Designing a Minibinder for a HEPN Domain Protein

The target is a RiboL-PSP-HEPN domain-containing protein from Cytophagales, possibly just one domain of it. Its site is a helical surface where hydrophobic and aromatic side chains lie among asparagines and glutamates.

Target sequence: MTTVVDKLFVEHGELIKYLEEKKEISMKVFVEENFKKNILLCIASLFEYRITSILTNFVDRIGNKSIKLNNFVYSGAISRKYHTLFEWETPNANKFFAFFGDEFKVDMKQKVKTSEELDKSIKAFLQLGQQRNLLVHQNFGEQFIEKTADELYKEYKTADNFIKFIEEEINK

Starting binder: MDEEFDEEFFKLERRYVLIFLLVMELAAAAAPFDGDFPDDDDDDDDREELRAQLKEAEEDYEAVKKEFRRRAQERKRREEE

This is the structural model for those sequences.
Amino acid sequence: MTTVVDKLFVEHGELIKYLEEKKEISMKVFVEENFKKNILLCIASLFEYRITSILTNFVDRIGNKSIKLNNFVYSGAISRKYHTLFEWETPNANKFFAFFGDEFKVDMKQKVKTSEELDKSIKAFLQLGQQRNLLVHQNFGEQFIEKTADELYKEYKTADNFIKFIEEEINK
Amino acid sequence: MDEEFDEEFFKLERRYVLIFLLVMELAAAAAPFDGDFPDDDDDDDDREELRAQLKEAEEDYEAVKKEFRRRAQERKRREEE
């Protein structure tokens, strides 16, 4: 599925290619630095939306459309809770898994242990969130993002595998 | 005539860059992907305004990009002559 992040990355690439061909180095650097900061914010918002949607849909499915139950869970555990679902400075999603009980947490830790791809996707997701937190809580004008636009996009695609994994496991 | 065409082309080029940057900043500020969460009652008007600005900027961007591509092709033809 093509996201706004995917679309903006394509448009950015076309503009950067043009600026390179015209040897407009100062403008290329300015565009790239602006893009890196803003795309990181877009990525973080997209992930919040997707995980919140996955949780909401899970509750709606299991609650069998019980309005009071679904609203109670939404208001108490989902709405405005996204940033508390993870320990952004850690290399694991164990806090998130624990919300579903100890048995689920143990199962997920074992899957992470036996899948390098899953482990990498979790780390990519957490690193993007941590980078976004640093950008928001510190002086924007003085922050450097050392990763290139291409590296951020690749990390975003890797992290997306964790989002897909969450959706799959919760809907089992 | 070539100087006037080049000056107008470079003005259009700068506008293409600037409107893309505006789209990026508004996209980040509006956080608009495929919908909103319905739990944010006291910020709805501010978010609607940002989404409207983003939509207007996206339309501007598409129009400017289309005109830029058209004139970039014409500039190449003039350089070949």

The binder has 81 residues. Its first helix lies across target Leu15, Val31 and Phe35, a loop reaches target Tyr49, and its second helix faces target Glu11 and Glu14. All structures and binding effects here are computed, and none is measured.

Each candidate is made from, and compared with, the reference, meaning the best design so far. Substitutions are always in the binder.

Candidate 1. Problem: Val23 in the first helix grazes target Leu8, and Asp34 in the loop grazes target Tyr49. What happens with alanine in place of Val23 and tyrosine in place of Asp34? Solution: Computed binding goes down sharply, and the starting design remains the reference. No reliable bound arrangement emerges, and such faint original contacts do not explain the loss.

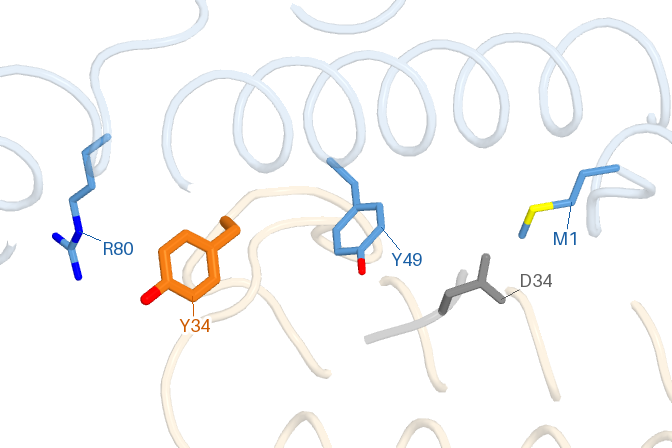
Tyrosine in place of Asp34, overlaid on the reference pose near target Met1, Tyr49 and Arg80, with the old side chain gray, the new one orange and target residues blue. The close-ups each come from a single predicted structure, whose polar contacts are dashed; some don't hold up in repeat predictions, and the text doesn't count them.

Candidate 2. Problem: Glu13 in the first helix packs against and hydrogen-bonds to target Tyr18, near the like charge of target Glu24. Loop residue Asp40 has no lasting contact. What about leucine in place of Glu13 and phenylalanine in place of Asp40? Solution: The pair is predicted to impair binding severely, leaving the binder's placement uncertain. Losing the hydrogen bond may outweigh any relief of repulsion, though neither substitution is tested alone.

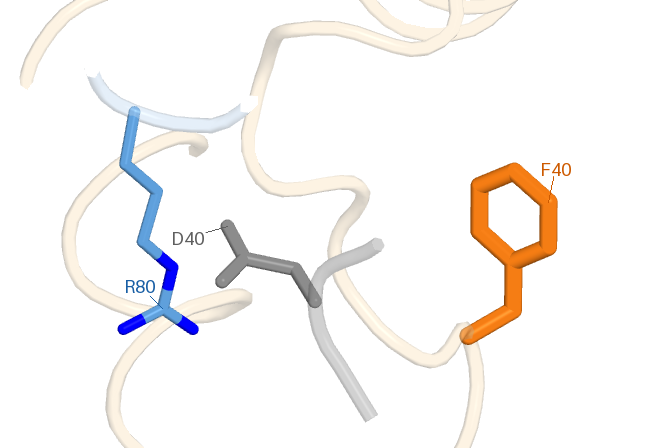
Phenylalanine in place of Asp40, overlaid on the reference pose, with target Arg80.

Candidate 3. Problem: Glu25 in the first helix hydrogen-bonds to target Asn34, Asp40 has no regular target partner, and Lys65 in the second helix forms salt bridges with target Glu11 and Glu14. What follows from valine in place of Glu25, tyrosine in place of Asp40 and glycine in place of Lys65? Solution: By the model, this candidate is far less likely to bind. No dependable complex appears, plausibly because valine and glycine cannot make those polar links and both suit helices less well.

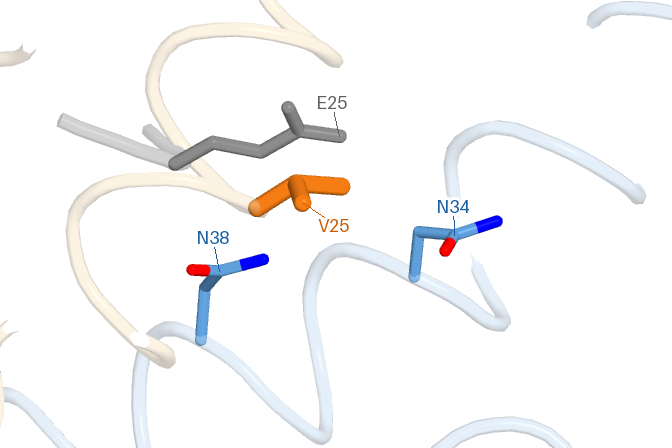
Valine in place of Glu25, with target Asn34 and Asn38.

Candidate 4. Problem: Phe37 in the loop rests against target Tyr49 and Thr52. What does tyrosine in place of Phe37 do? Solution: Computed binding stays about level, and the reference is kept. The new ring lies against target Tyr74 and Ser79, and binder Pro38 also meets Tyr74. The loop seems to trade one patch for another of similar value.

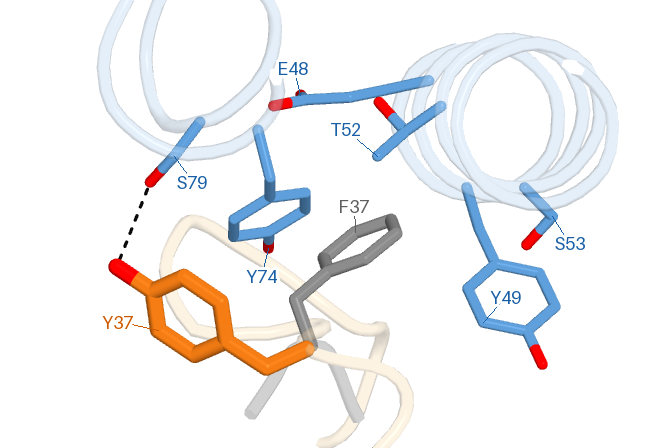
Tyrosine in place of Phe37, with target Tyr49, Thr52, Tyr74 and Ser79.

Candidate 5. Problem: Arg75 in the second helix sits near another positive charge, target Lys22. How does lysine in place of Arg75 fare? Solution: It is predicted to improve binding, and this candidate becomes the reference. Lys75 makes no persistent target contact. Since the charge is unchanged, the shorter side chain may simply keep it farther from target Lys22.

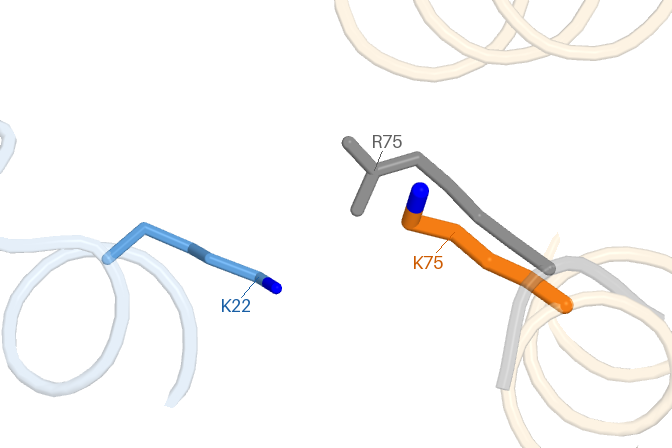
Lysine in place of Arg75, with target Lys22.

Candidate 6. Problem: Glu13 packs against and hydrogen-bonds to target Tyr18, while Pro32 in the loop brushes target Ser45 and Glu48. What comes of tyrosine in place of Glu13 and isoleucine in place of Pro32? Solution: Computed binding goes far down, with no trustworthy placement. A ring may be a poor substitute for the carboxylate, or removing proline may loosen the loop; the effects cannot be separated.

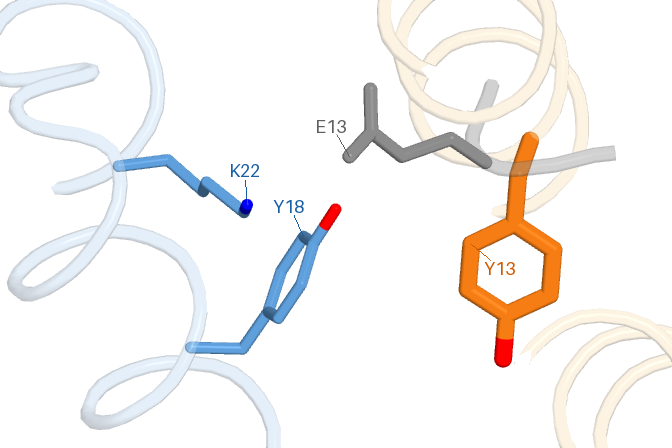
Tyrosine in place of Glu13, overlaid on the reference pose, with target Tyr18 and Lys22.

Candidate 7. Problem: Ala28 in the first helix sits against target Asn38 and Leu41. What should we expect from leucine in place of Ala28? Solution: This substitution alone makes the design much less likely to bind, by the model. The bound geometry becomes uncertain. Alanine probably fits where the helices approach closely, leaving too little room for leucine.

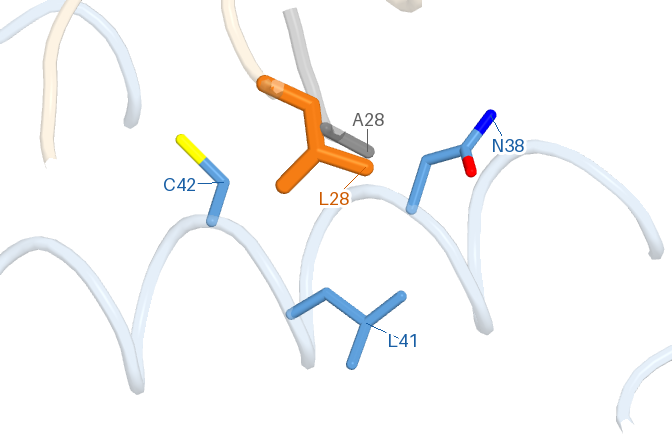
Leucine in place of Ala28, with target Asn38, Leu41 and Cys42.

Candidate 8. Problem: Neither Asp39 in the loop nor Glu62 in the second helix consistently touches the target. What happens with glycine in place of Asp39 and glutamine in place of Glu62? Solution: Computed binding goes up, and both substitutions join Lys75 in the reference. Neither new residue holds a target contact, but binder Phe33 gains packing against target Leu46 and Tyr49. The benefit looks indirect, perhaps through a more flexible loop or less negative charge.

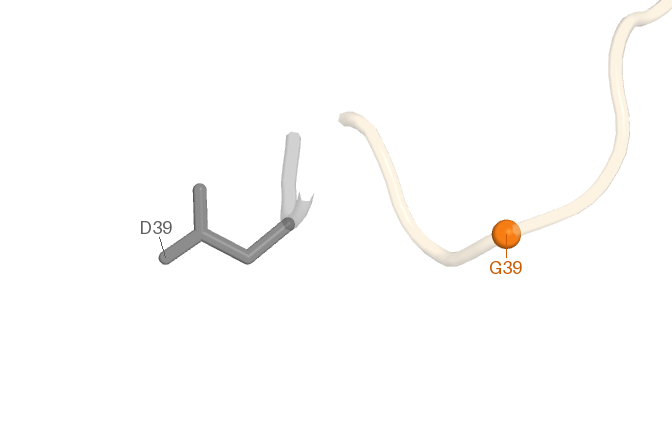
Glycine in place of Asp39, with the earlier binder overlaid on the new pose and no target residue near enough to draw.

Candidate 9. Problem: Phe9 in the first helix only skims target Tyr18. What is the effect of tyrosine in place of Phe9? Solution: It is predicted to impair binding and is not kept. Tyr9 does form a hydrogen bond to target Tyr18, so the contacts do not explain the decline. An exposed hydrogen bond can be worth little, since water offers the same partnership.

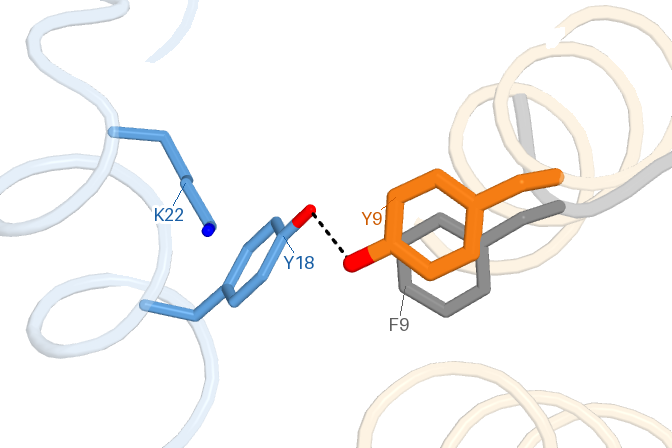
Tyrosine in place of Phe9, with target Tyr18 and Lys22.

Candidate 10. Problem: Tyr16 in the first helix leans on target Leu15. How does phenylalanine in place of Tyr16 compare? Solution: Computed binding goes down steeply, and the binder cannot be placed with confidence. Only a hydroxyl is removed, which suggests that it matters, although the contact with target Leu15 does not reveal why.

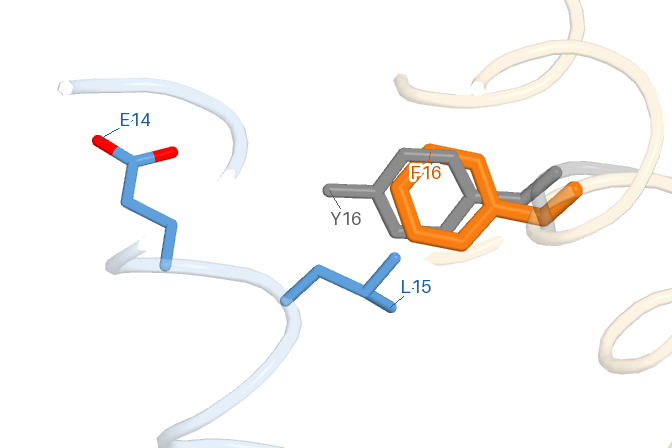
Phenylalanine in place of Tyr16, with target Glu14 and Leu15.

Candidate 11. Problem: Phe20 in the first helix lies against target Glu11, His12 and Leu15. Phe33 in the loop covers target Val4, Ser45, Leu46 and Tyr49, while Tyr61 in the second helix touches and hydrogen-bonds to target Glu11. What about tyrosine in place of both Phe20 and Phe33, with tryptophan in place of Tyr61? Solution: The model makes binding far less likely and offers no clear complex. Buried hydroxyls or a lost hydrogen bond could be responsible, even though every position stays aromatic.

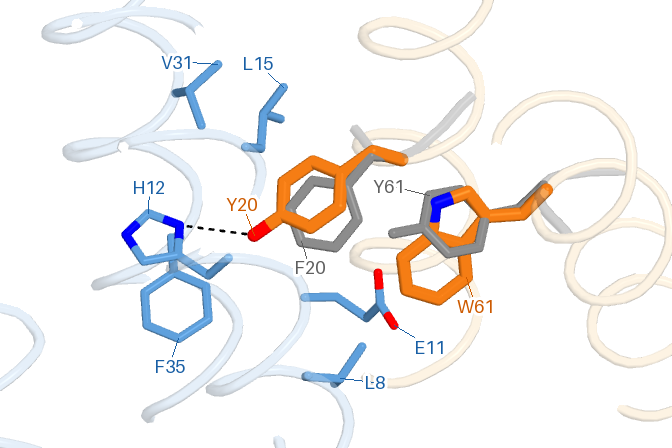
Tyrosine in place of Phe20 and tryptophan in place of Tyr61, with target Glu11, His12, Leu15 and Phe35.

Candidate 12. Problem: Phe9 still makes glancing contact with target Tyr18. What does valine in place of Phe9 do? Solution: Computed binding goes down heavily, with no settled arrangement. Since tyrosine also falls short, though by less, the plain ring may support the binder's helix in ways its target contact does not show.

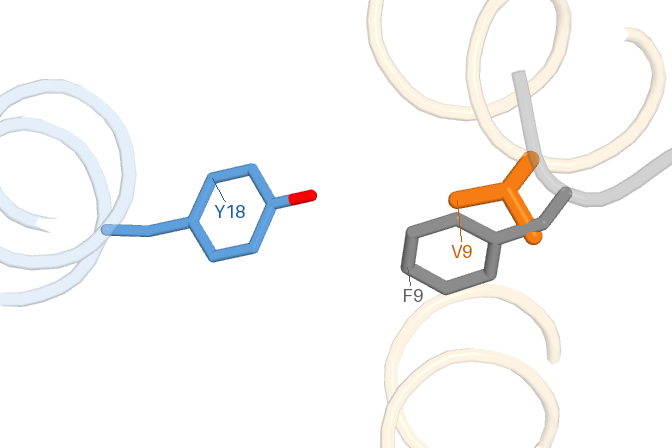
Valine in place of Phe9, with target Tyr18.

Candidate 13. Problem: Leu21 in the first helix nestles among target Phe30, Val31 and Asn34. Pro38 in the loop meets target Tyr74, and Lys65 pairs with target Glu11 and Glu14. What follows from methionine in place of Leu21, alanine in place of Pro38 and tyrosine in place of Lys65? Solution: Together they are predicted to impair binding greatly, and the interface is unresolved. As in candidate 3, removing the Lys65 salt bridges is a plausible cause, but altered packing may contribute.

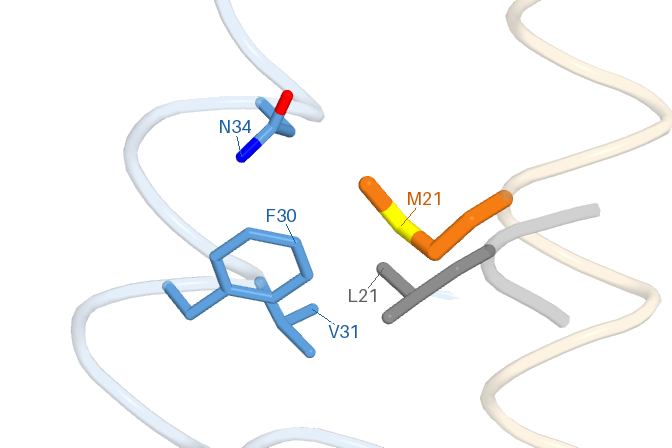
Methionine in place of Leu21, with target Phe30, Val31 and Asn34.

Candidate 14. Problem: Tyr16 lays its ring against target Leu15. What happens with histidine in place of Tyr16? Solution: This candidate is much less likely to bind, by the model, and has no reliable placement. Taken with the phenylalanine result, this suggests that the position needs both tyrosine's size and its hydroxyl.

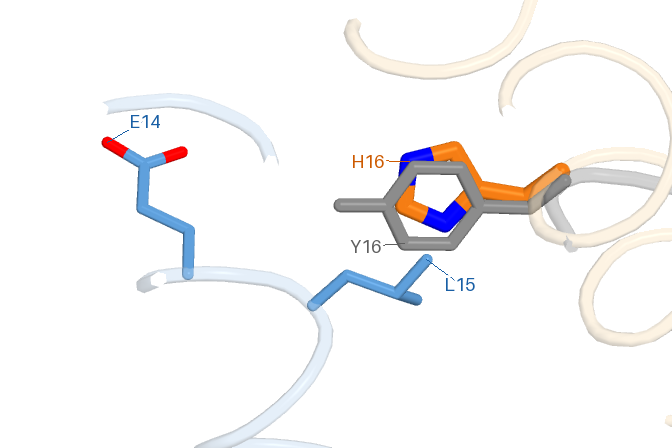
Histidine in place of Tyr16, with target Glu14 and Leu15.

Candidate 15. Problem: Arg15 in the first helix has no stable target contact. Phe33 covers target Val4, Ser45, Leu46 and Tyr49, and Phe37 now rests on target Tyr74. How do leucine in place of Arg15, histidine in place of Phe33 and tyrosine in place of Phe37 fare? Solution: Computed binding goes down by a wide margin, leaving no convincing complex. Tyr37 alone is neutral in an earlier background, so suspicion falls more on polar histidine in a largely hydrophobic patch, or on the loss of Arg15.

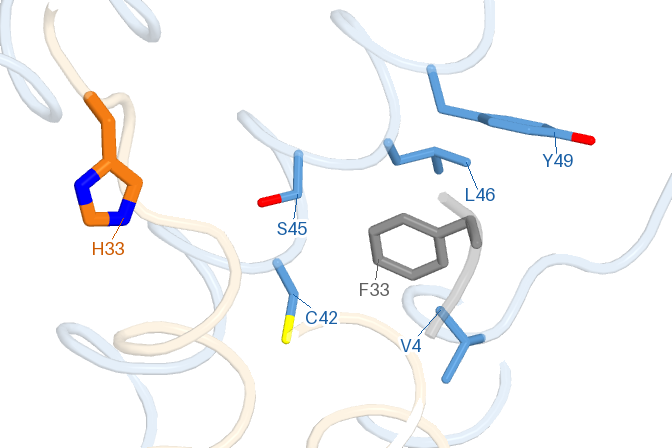
Histidine in place of Phe33, overlaid on the reference pose, with target Val4, Ser45, Leu46 and Tyr49.

Candidate 16. Problem: Along the first helix, Glu13 hydrogen-bonds to target Tyr18, Met24 fits among target Leu8, Phe35, Asn38 and Ile39, and Ala31 brushes target Ser45. What comes of tyrosine in place of Glu13, histidine in place of Met24 and asparagine in place of Ala31? Solution: The set is predicted to impair binding severely, and its geometry is uncertain. Histidine may suit the mostly nonpolar pocket poorly, but Tyr13, shared with candidate 6, is also suspect.

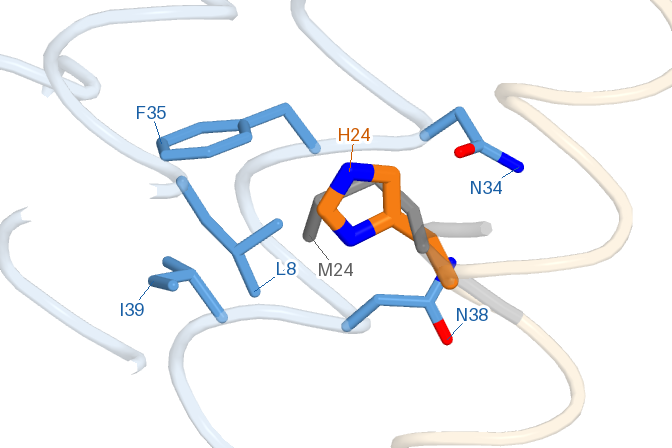
Histidine in place of Met24, overlaid on the reference pose, with target Leu8, Phe35, Asn38 and Ile39.

Candidate 17. Problem: Met24 contacts target Leu8, Phe35, Asn38 and Ile39, Asp34 grazes target Tyr49, and Arg69 in the second helix forms a salt bridge with target Glu14. What about leucine in place of Met24, methionine in place of Asp34 and lysine in place of Arg69? Solution: Computed binding goes up, and all three enter the reference. Leu24 meets target Asn34, Phe35 and Asn38, and Lys69 keeps the salt bridge. Met34 covers target Ser45, Leu46 and Tyr49, while binder Phe33 gives up target Val4, Ser45 and Leu46, and binder Phe37 gains target Ser53. A flexible nonpolar chain may suit this patch better than aspartate, though no substitution can be credited alone.

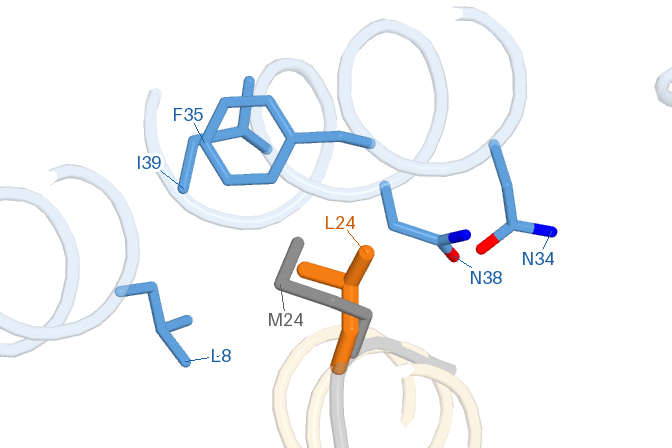
Leucine in place of Met24, with target Leu8, Asn34, Phe35, Asn38 and Ile39.

Candidate 17 is the best overall and, by the model, is far more likely to bind than the start, with a confidently predicted interface. It carries Leu24, Met34, Gly39, Gln62, Lys69 and Lys75.

Final binder: MDEEFDEEFFKLERRYVLIFLLVLELAAAAAPFMGDFPGDDDDDDDREELRAQLKEAEEDYQAVKKEFKRRAQEKKRREEE

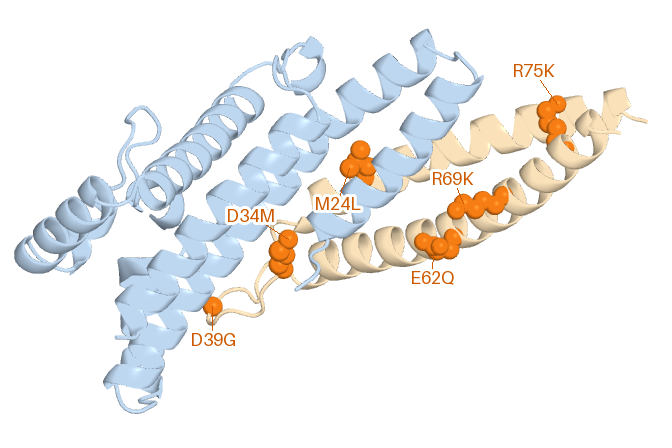
The whole final complex, with the target pale blue, the binder pale orange and side chains that differ from the start as orange spheres.

What, then, does this target want? The predictions favor a closely fitted hydrophobic face on the first helix: Tyr16, Val17 and Phe20 around target Leu15, Leu21 against target Phe30 and Val31, leucine or methionine at position 24 against target Phe35, and small Ala28 beside target Leu41. Polar partners flank that face, with binder Glu13, Glu25 and Tyr61 hydrogen-bonding to target Tyr18, Asn34 and Glu11, respectively. On the second helix, positive side chains at positions 65 and 69 meet the target's Glu11 and Glu14 patch, and Phe68 rests on target Tyr18.

In the loop, the favored design sets nonpolar Met34, Phe37 and Pro38 along the target surface from Leu46 and Tyr49 to Tyr74, which also hydrogen-bonds to binder Asp40.

The predictions argue against bulk at binder position 28, against replacing Phe9 or Tyr16 even with similar rings, and against positive charge close to target Lys22. Removing the flanking polar links or adding polar groups to the hydrophobic contacts also looks unfavorable, though that evidence comes from combined substitutions.